Student: An exposed valine on a short helix, close to a serine and an arginine, marks this site on a VWFA domain-containing protein. The binder is an 83-residue minibinder.

Target: MSQAVQLKRKKAEEHLVQLKKKVTLAVKNAGLEGQRARVALALDISVSMRKMFEQGIVQEVCERLLALGVKFDDNGAVDIFLFGRDDYEVGELSEQNFFEFVEREITSRYRLEGSTNYAGVINRIVKKYTTQPGDPAYVLFVTDGDNHDQSEAEKAIVQASRSPIFWQFVGIGKGMFSFLGKLDTMSGRFIDNANFFALNDIGSISDDELYKRMLTEFPSWLREARQKKLY

Starting binder: MPAYNERERREFLRHYGRKLRNALENGASMEQLEDLIEKIIDDLLSGFGFTEEEVREFFVRELGPEEIPIYRFLLREYRRRNQ

Co-folded model of the target and the binder:
């Protein structure tokens, strides 16, 4: 391993340490000290995500979520799922493998895809976390646009409301998010299990602001889910 | 990674067509539309190897008369930046 790669790895590890410090403060501010949760990323691999992958923005998202996963998950791991035309499970992201994870485990192994469907990956994640009951799950769902399968996605989110899974949708880039912008008005849910916010420039948002937004609705969902005995 | 086949390339155009139609139908500002068109030009030409004629045909099909001048201006700016 070259000296340049060793230096990059060391800098990335130091950056993760700083992210973990910021997460500790954000978790305290949200009243979640001591809270455990399984953590997952559902990541859009549609063709319009090209620049997000090329510019390293996806890798940055992974690192920011890993810091949260280290705080919440017993194993310090984040489950990685992809969605485009089809849906996939990549594996676990951890402190031991996060260096250049996206290049190594995602872009080298999966093609960008020509459509965006949500329901398949939602159902895959629900199946995984309900087949082996455990801590409640936090899923960061990152996309640059609305989906083709809106009716199927709505049904999946409504059905998932009986599972101990909180869905944090994040719209990135300069797209329009009419479906995701209406999540709070979906009828038929057992509990309000989903939140959405849009970011014009996820690459330049401060870590503190991002974690604040990510944790805004999770505490209230945790309380309601516990009252309803979802976990 | 293998080159994309013709079916995949058609899917890519449908994907971008949906994004553009959604933006127009949901009242995108002129700035939002310009940003989206510029992104589509870059992705199709630089990212996925479409020809300028293919990109022109796509935008002629997807845009109305009021938006075509925007596309033509942004294509010229793209060319200048990528000389």
């Amino acid at each position: 391993m070259s000296q340049a790669v060793q230096l990059k790895r060391k800098k990335a590890e130091e950056h993760l340490v700083q992210l973990k410090k910021k997460v500790t403060l954000a978790v305290k501010n949200a009243g979640l000290e001591g809270q455990r949760a399984r953590v997952a990323l559902a990541l859009d691999i549609s063709v319009s995500m090209r620049k997000m992958f090329e510019q390293g923005i996806v890798q940055e998202v992974c690192e920011r979520l890993l810091a949260l996963g280290v705080k919440f998950d017993d194993n310090g791991a984040v489950d990685i799922f992809l969605f485009g035309r089809d849906d996939y499970e990549v594996g676990e992201l951890s402190e031991q493998n996060f260096f250049e994870f996206v290049e190594r485990e995602i872009t080298s192994r999966y093609r960008l895809e020509g459509s965006t469907n949500y329901a398949g990956v939602i159902n895959r994640i629900v199946k995984k976390y309900t087949t082996q009951p455990g801590d409640p799950a936090y899923v960061l769902f990152v996309t640059d646009g609305d989906n083709h399968d809106q009716s199927e996605a709505e049904k999946a989110i409504v059905q998932a409301s009986r599972s101990p899974i909180f869905w944090q949708f994040v719209g990135i880039g300069k797209g329009m998010f009419s479906f995701l912008g209406k999540l709070d008005t979906m009828s038929g849910r057992f509990i309000d299990n989903a939140n959405f916010f849009a970011l014009n420039d996820i690459g330049s948002i401060s870590d503190d602001e991002l974690y604040k937004r990510m944790l805004t609705e999770f505490p209230s969902w945790l309380r309601e889910a516990r009252q309803k005995k979802l976990y | 990674m293998p080159a994309y086949n013709e079916r995949e390339r058609r899917e890519f155009l449908r994907h971008y067509g949906r994004k553009l139609r959604n933006a127009l139908e949901n009242g995108a500002s002129m700035e939002q539309l310009e940003d989206l068109i510029e992104k589509i030009i870059d992705d199709l030409l630089s990212g996925f190897g479409f020809t300028e004629e293919e990109v022109r045909e796509f935008f002629v099909r997807e845009l109305g008369p009021e938006e075509i001048p925007i596309y033509r201006f942004l294509l010229r700016e793209y060319r200048r930046r990528n000389q």

Tutor: All structures are computed, and each change in binding reflects how a model rates that variant's predicted interface, with nothing measured. Mutated residues belong to the binder, and the partners they touch belong to the target. The baseline is the best design so far.

Student: What happens with K19A, D43N and F48Y? K19 and D43 form salt bridges to D144 and R50, and F48 rests on V47, R50 and L112.

Tutor: Predicted affinity falls sharply. The model cannot place this mutant reliably, so its contacts are unknown. Losing the charge pairs may matter, but no mutation is isolated.

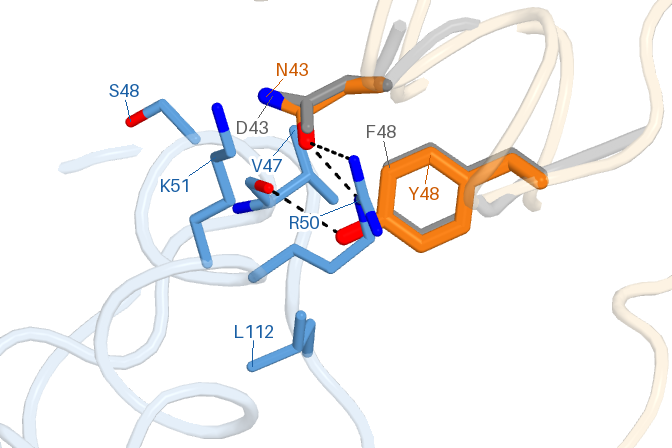
F48Y and D43N near target V47, R50 and L112, with old side chains gray, new ones orange and target residues blue. In every panel, a dashed line is a polar contact in that particular model; the description keeps to bonds found in a majority of the models.

Student: And P2F, E11K and H15F? P2's backbone hydrogen-bonds to R111, E11 pairs with R85, and H15 touches V47 and G114 and hydrogen-bonds to S48.

Tutor: This mutant is predicted to bind worse. Both phenylalanines pack broadly, but K11 puts a positive charge beside R85, and binder K19 loses D144. The extra packing apparently cannot offset the lost polar contacts.

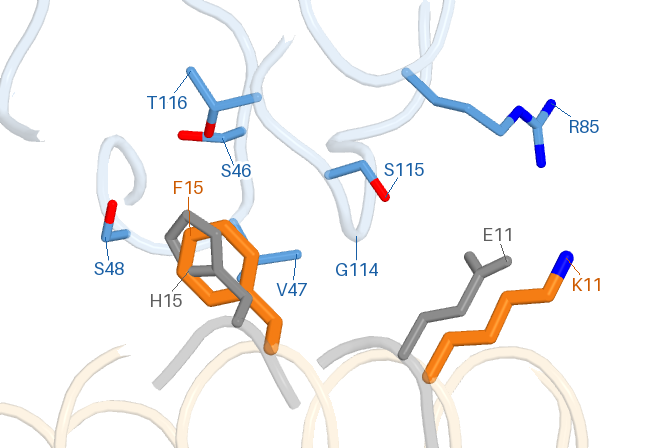
H15F and E11K with target V47, S48, R85 and G114.

Student: What about E8D, at the salt bridge to R111, with H15V, beside V47, S48 and G114?

Tutor: It comes out far behind in the prediction. D8 keeps the bridge, while V15 reaches only G114. Like phenylalanine, valine cannot hydrogen-bond to S48, which may explain part of the drop.

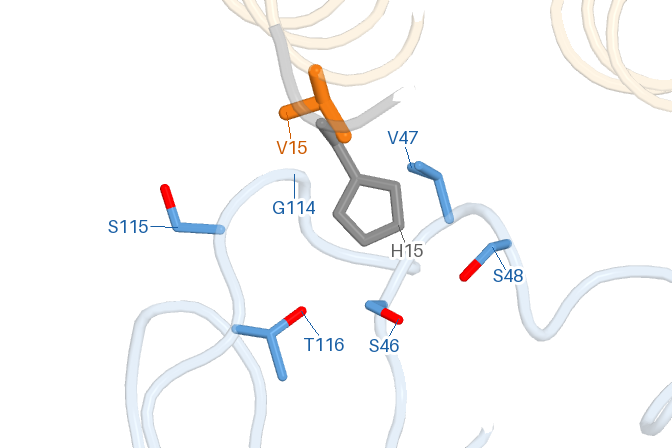
H15V with target V47, S48 and G114.

Student: How about F12I and K19R? F12 lies against V47 and G114, and K19 touches S48 and pairs with D144.

Tutor: Predicted affinity rises, and both mutations enter the baseline. I12 still covers V47. R19 keeps the salt bridge, hydrogen-bonds to S48 and packs against G145. Arginine's reach may help, though isoleucine could share the credit.

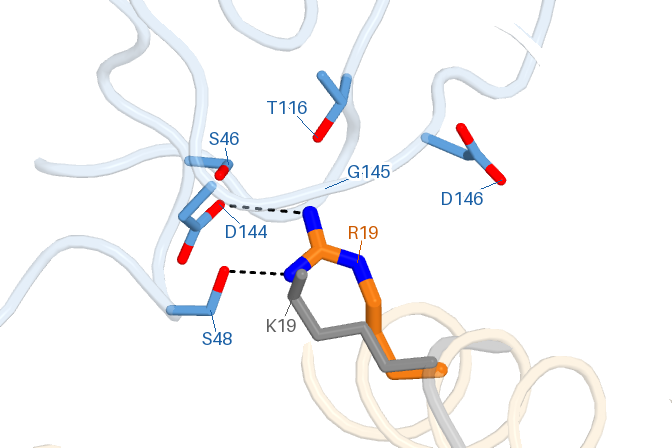
K19R with target S48, D144 and G145.

Student: Then P2D, Y4E and F48V? P2 and Y4 contact R111, Y4 also bonds to L112's backbone, and F48 covers V47 and R50.

Tutor: A much weaker binder is expected, with no dependable pose. Acids near R111 look attractive, but removing the aromatic rings probably costs packing.

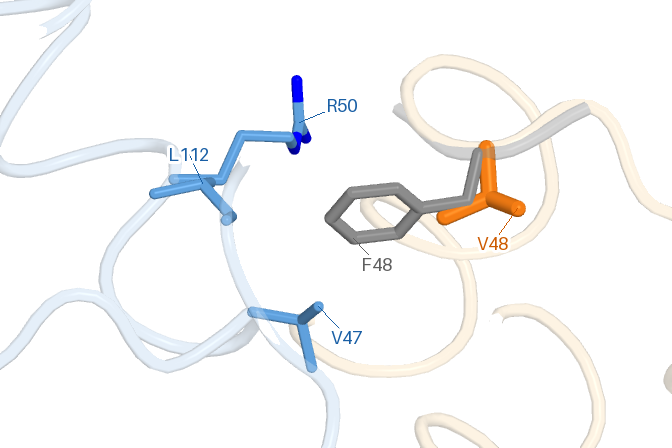
F48V overlaid on the earlier pose, with target V47, R50 and L112.

Student: What of I12E, R19Q and K39E? I12 touches V47, R19 engages S48 and D144, and K39 bonds to S48's backbone.

Tutor: They are predicted to destabilize the complex severely, and the binder's placement is uncertain. A charge against nonpolar V47 is one plausible cause.

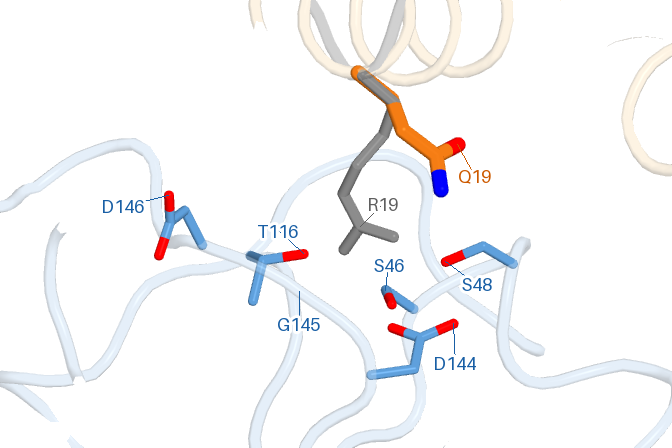
R19Q overlaid on the earlier pose, with target S48 and D144.

Student: And R18Q, A23G and D43N? R18 hydrogen-bonds to H148, A23 grazes M176, and D43 pairs with R50.

Tutor: The mutant is predicted to bind far worse. Q18 only packs on H148, N43 trades the salt bridge for a hydrogen bond, and binder D35 loses its bridge to K174. Weaker attraction to R50 may contribute, as may glycine loosening the helix.

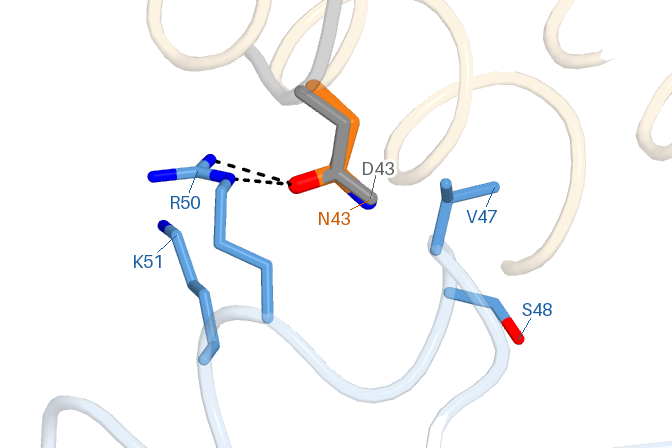
D43N with target R50 and K51.

Student: What do Y4F and D42M do? Y4 contacts R111 and L112, while D42 bridges to R50 and K51.

Tutor: Predicted affinity drops steeply. F4, lacking the hydroxyl, has no lasting contact, and M42 merely leans on K51. That basic pair probably prefers an acid, although either loss could be responsible.

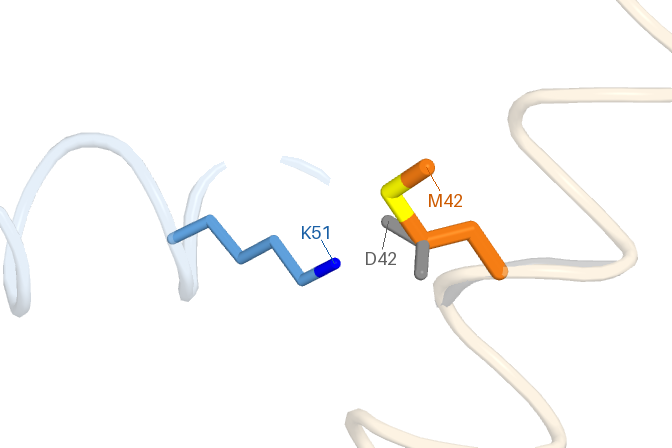
D42M beside target K51, with the old binder overlaid on the new pose.

Student: How do E11R, R18A and D43A fare? E11 contacts R85, G114 and S115, R18 contacts H148, and D43 pairs with R50.

Tutor: They land far behind in the prediction, without a trustworthy pose. Acids facing target arginines are removed, and R11 would likely repel R85.

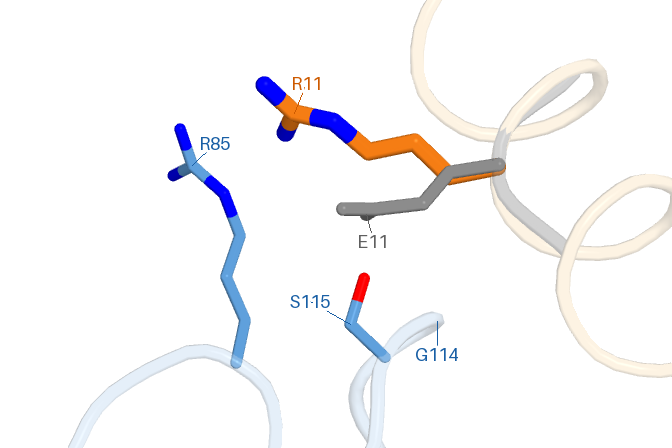
E11R with target R85, G114 and S115.

Student: And I12M with F48L? Both old residues touch V47, and F48 also touches R50.

Tutor: This is expected to be a weaker binder. M12 and L48 both reach V47, but the packing on R50 disappears. A flat ring may suit that arginine better than leucine does.

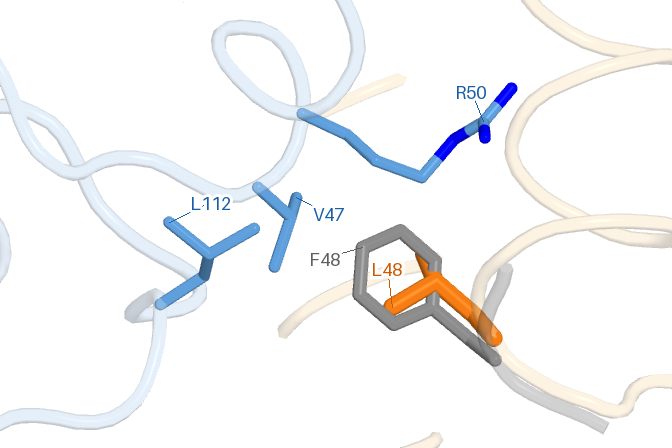
F48L with target V47, R50 and L112.

Student: What about M1Y and S46W? M1 lies along R109, Y110 and R111, and the binder's S46 just brushes R50.

Tutor: Predicted affinity falls. Neither ring settles against the target, so the added bulk seems to replace existing contacts with nothing.

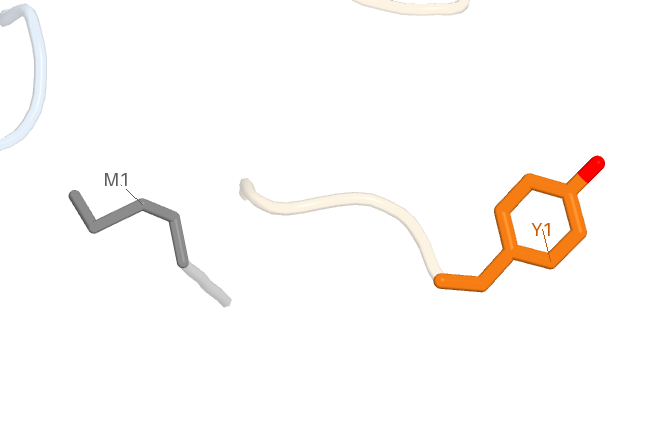
M1Y, with the old binder overlaid on the new pose and no target residue close enough to draw.

Student: Then Y4W and E11T? Y4 holds R111 and L112, and E11 holds R85, G114 and S115.

Tutor: The pair is predicted to destabilize the complex greatly. W4 hardly reaches R111, and T11 keeps only G114. New contacts appear at D146, but apparently cannot replace the R85 bridge and tyrosine's interactions.

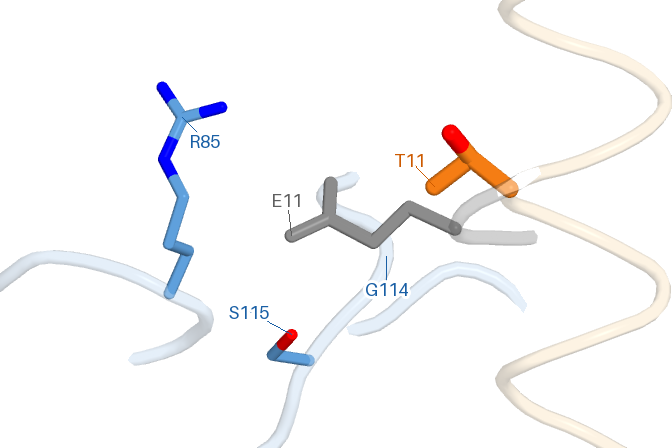
E11T with target R85, G114 and S115.

Student: And Y16F with R56E? Y16 packs against V47 and S48 and bonds to V47's backbone, while R56 has no regular partner.

Tutor: This mutant is predicted to bind better and becomes the baseline. F16 keeps the packing without the hydrogen bond, E56 stays clear of the target, and binder R19 gains a bond to D146's backbone. The hydroxyl seems dispensable, but the contacts do not settle which mutation helps.

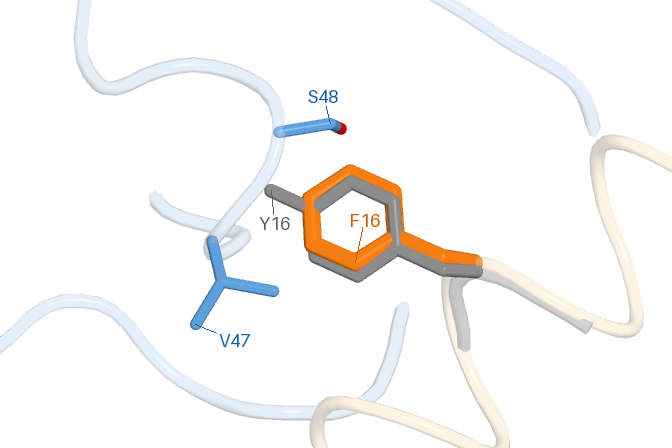
Y16F with target V47 and S48.

Student: What about R18F and L20I? R18 rests on H148, and L20 has no consistent target contact.

Tutor: Predicted affinity is essentially unchanged, so the baseline stays. F18 spreads over D146, N147 and H148, and I20 remains out of contact. Position 18 seems to tolerate a ring without clear benefit.

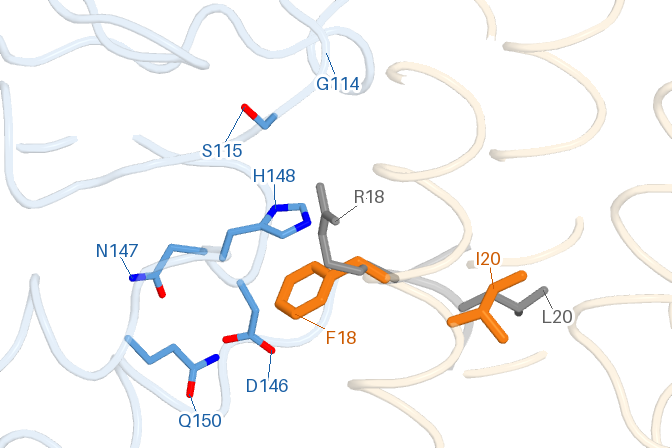
R18F and L20I with target D146, N147 and H148.

Student: How about E8N and R19H? E8 pairs with R111, and R19 bridges to D144 amid hydrogen bonds to S48, T116 and D146.

Tutor: Expect a far weaker binder, for which the model finds no convincing pose. The acid facing R111 is gone, and histidine may be too short for this spot.

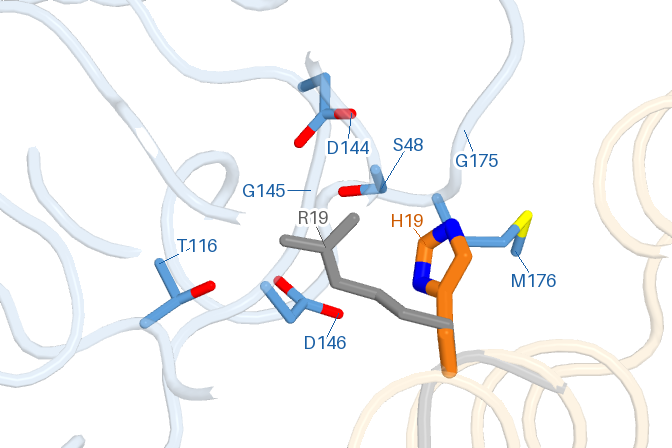
R19H overlaid on the earlier pose, with target S48, T116 and D144.

Student: And R19M, N26Q and K39A? R19 has that same network, N26 skims M176 and S178, and K39 bonds to S48's backbone.

Tutor: It comes out ahead in the prediction, and all three are kept. M19 simply packs on S48, and A39 scarcely touches K174. Q26 hydrogen-bonds to D146 and S178 and packs on M176. Binder A23 and A28 also meet M176, and L36 meets K174, though D35 loses its salt bridge there. This new grip may outweigh the lost polar contacts, so the D144 bridge appears optional.

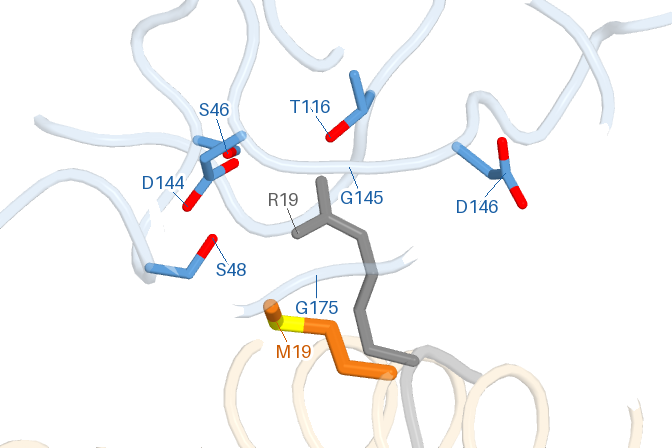
R19M with target S48, T116, D144 and D146.

Student: Which design is best overall?

Tutor: That one, which is predicted to bind far better than the start. It carries F12I, Y16F, K19M, N26Q, K39A and R56E.

Final binder: MPAYNERERREILRHFGRMLRNALEQGASMEQLEDLIEAIIDDLLSGFGFTEEEVEEFFVRELGPEEIPIYRFLLREYRRRNQ

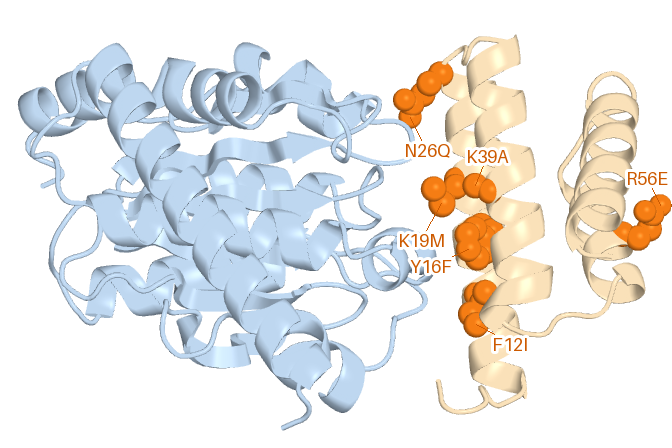
The final complex, with the target pale blue, the binder pale orange and changed side chains as orange spheres.

Student: So what does this target want from a binder?

Tutor: The predictions favor nonpolar cover for target V47 from binder I12, F16 and F48, with H15 hydrogen-bonding to target S48. They favor acids facing the basic residues: binder E8 toward R111, E11 toward R85, D43 toward R50, and D42 toward R50 and K51. Binder Y4 suits target R111 and L112.

At binder position 19, a long, flexible side chain does well, whether charged or not. The best design combines M19 with a small A39, and with Q26 reaching target D146, M176 and S178.

The predictions discourage positive charge near target R85, neutralizing those acids, putting charge against V47, replacing binder Y4, H15 or F48, and adding bulk that finds no partner. Since every mutant combines mutations, each preference is an inference.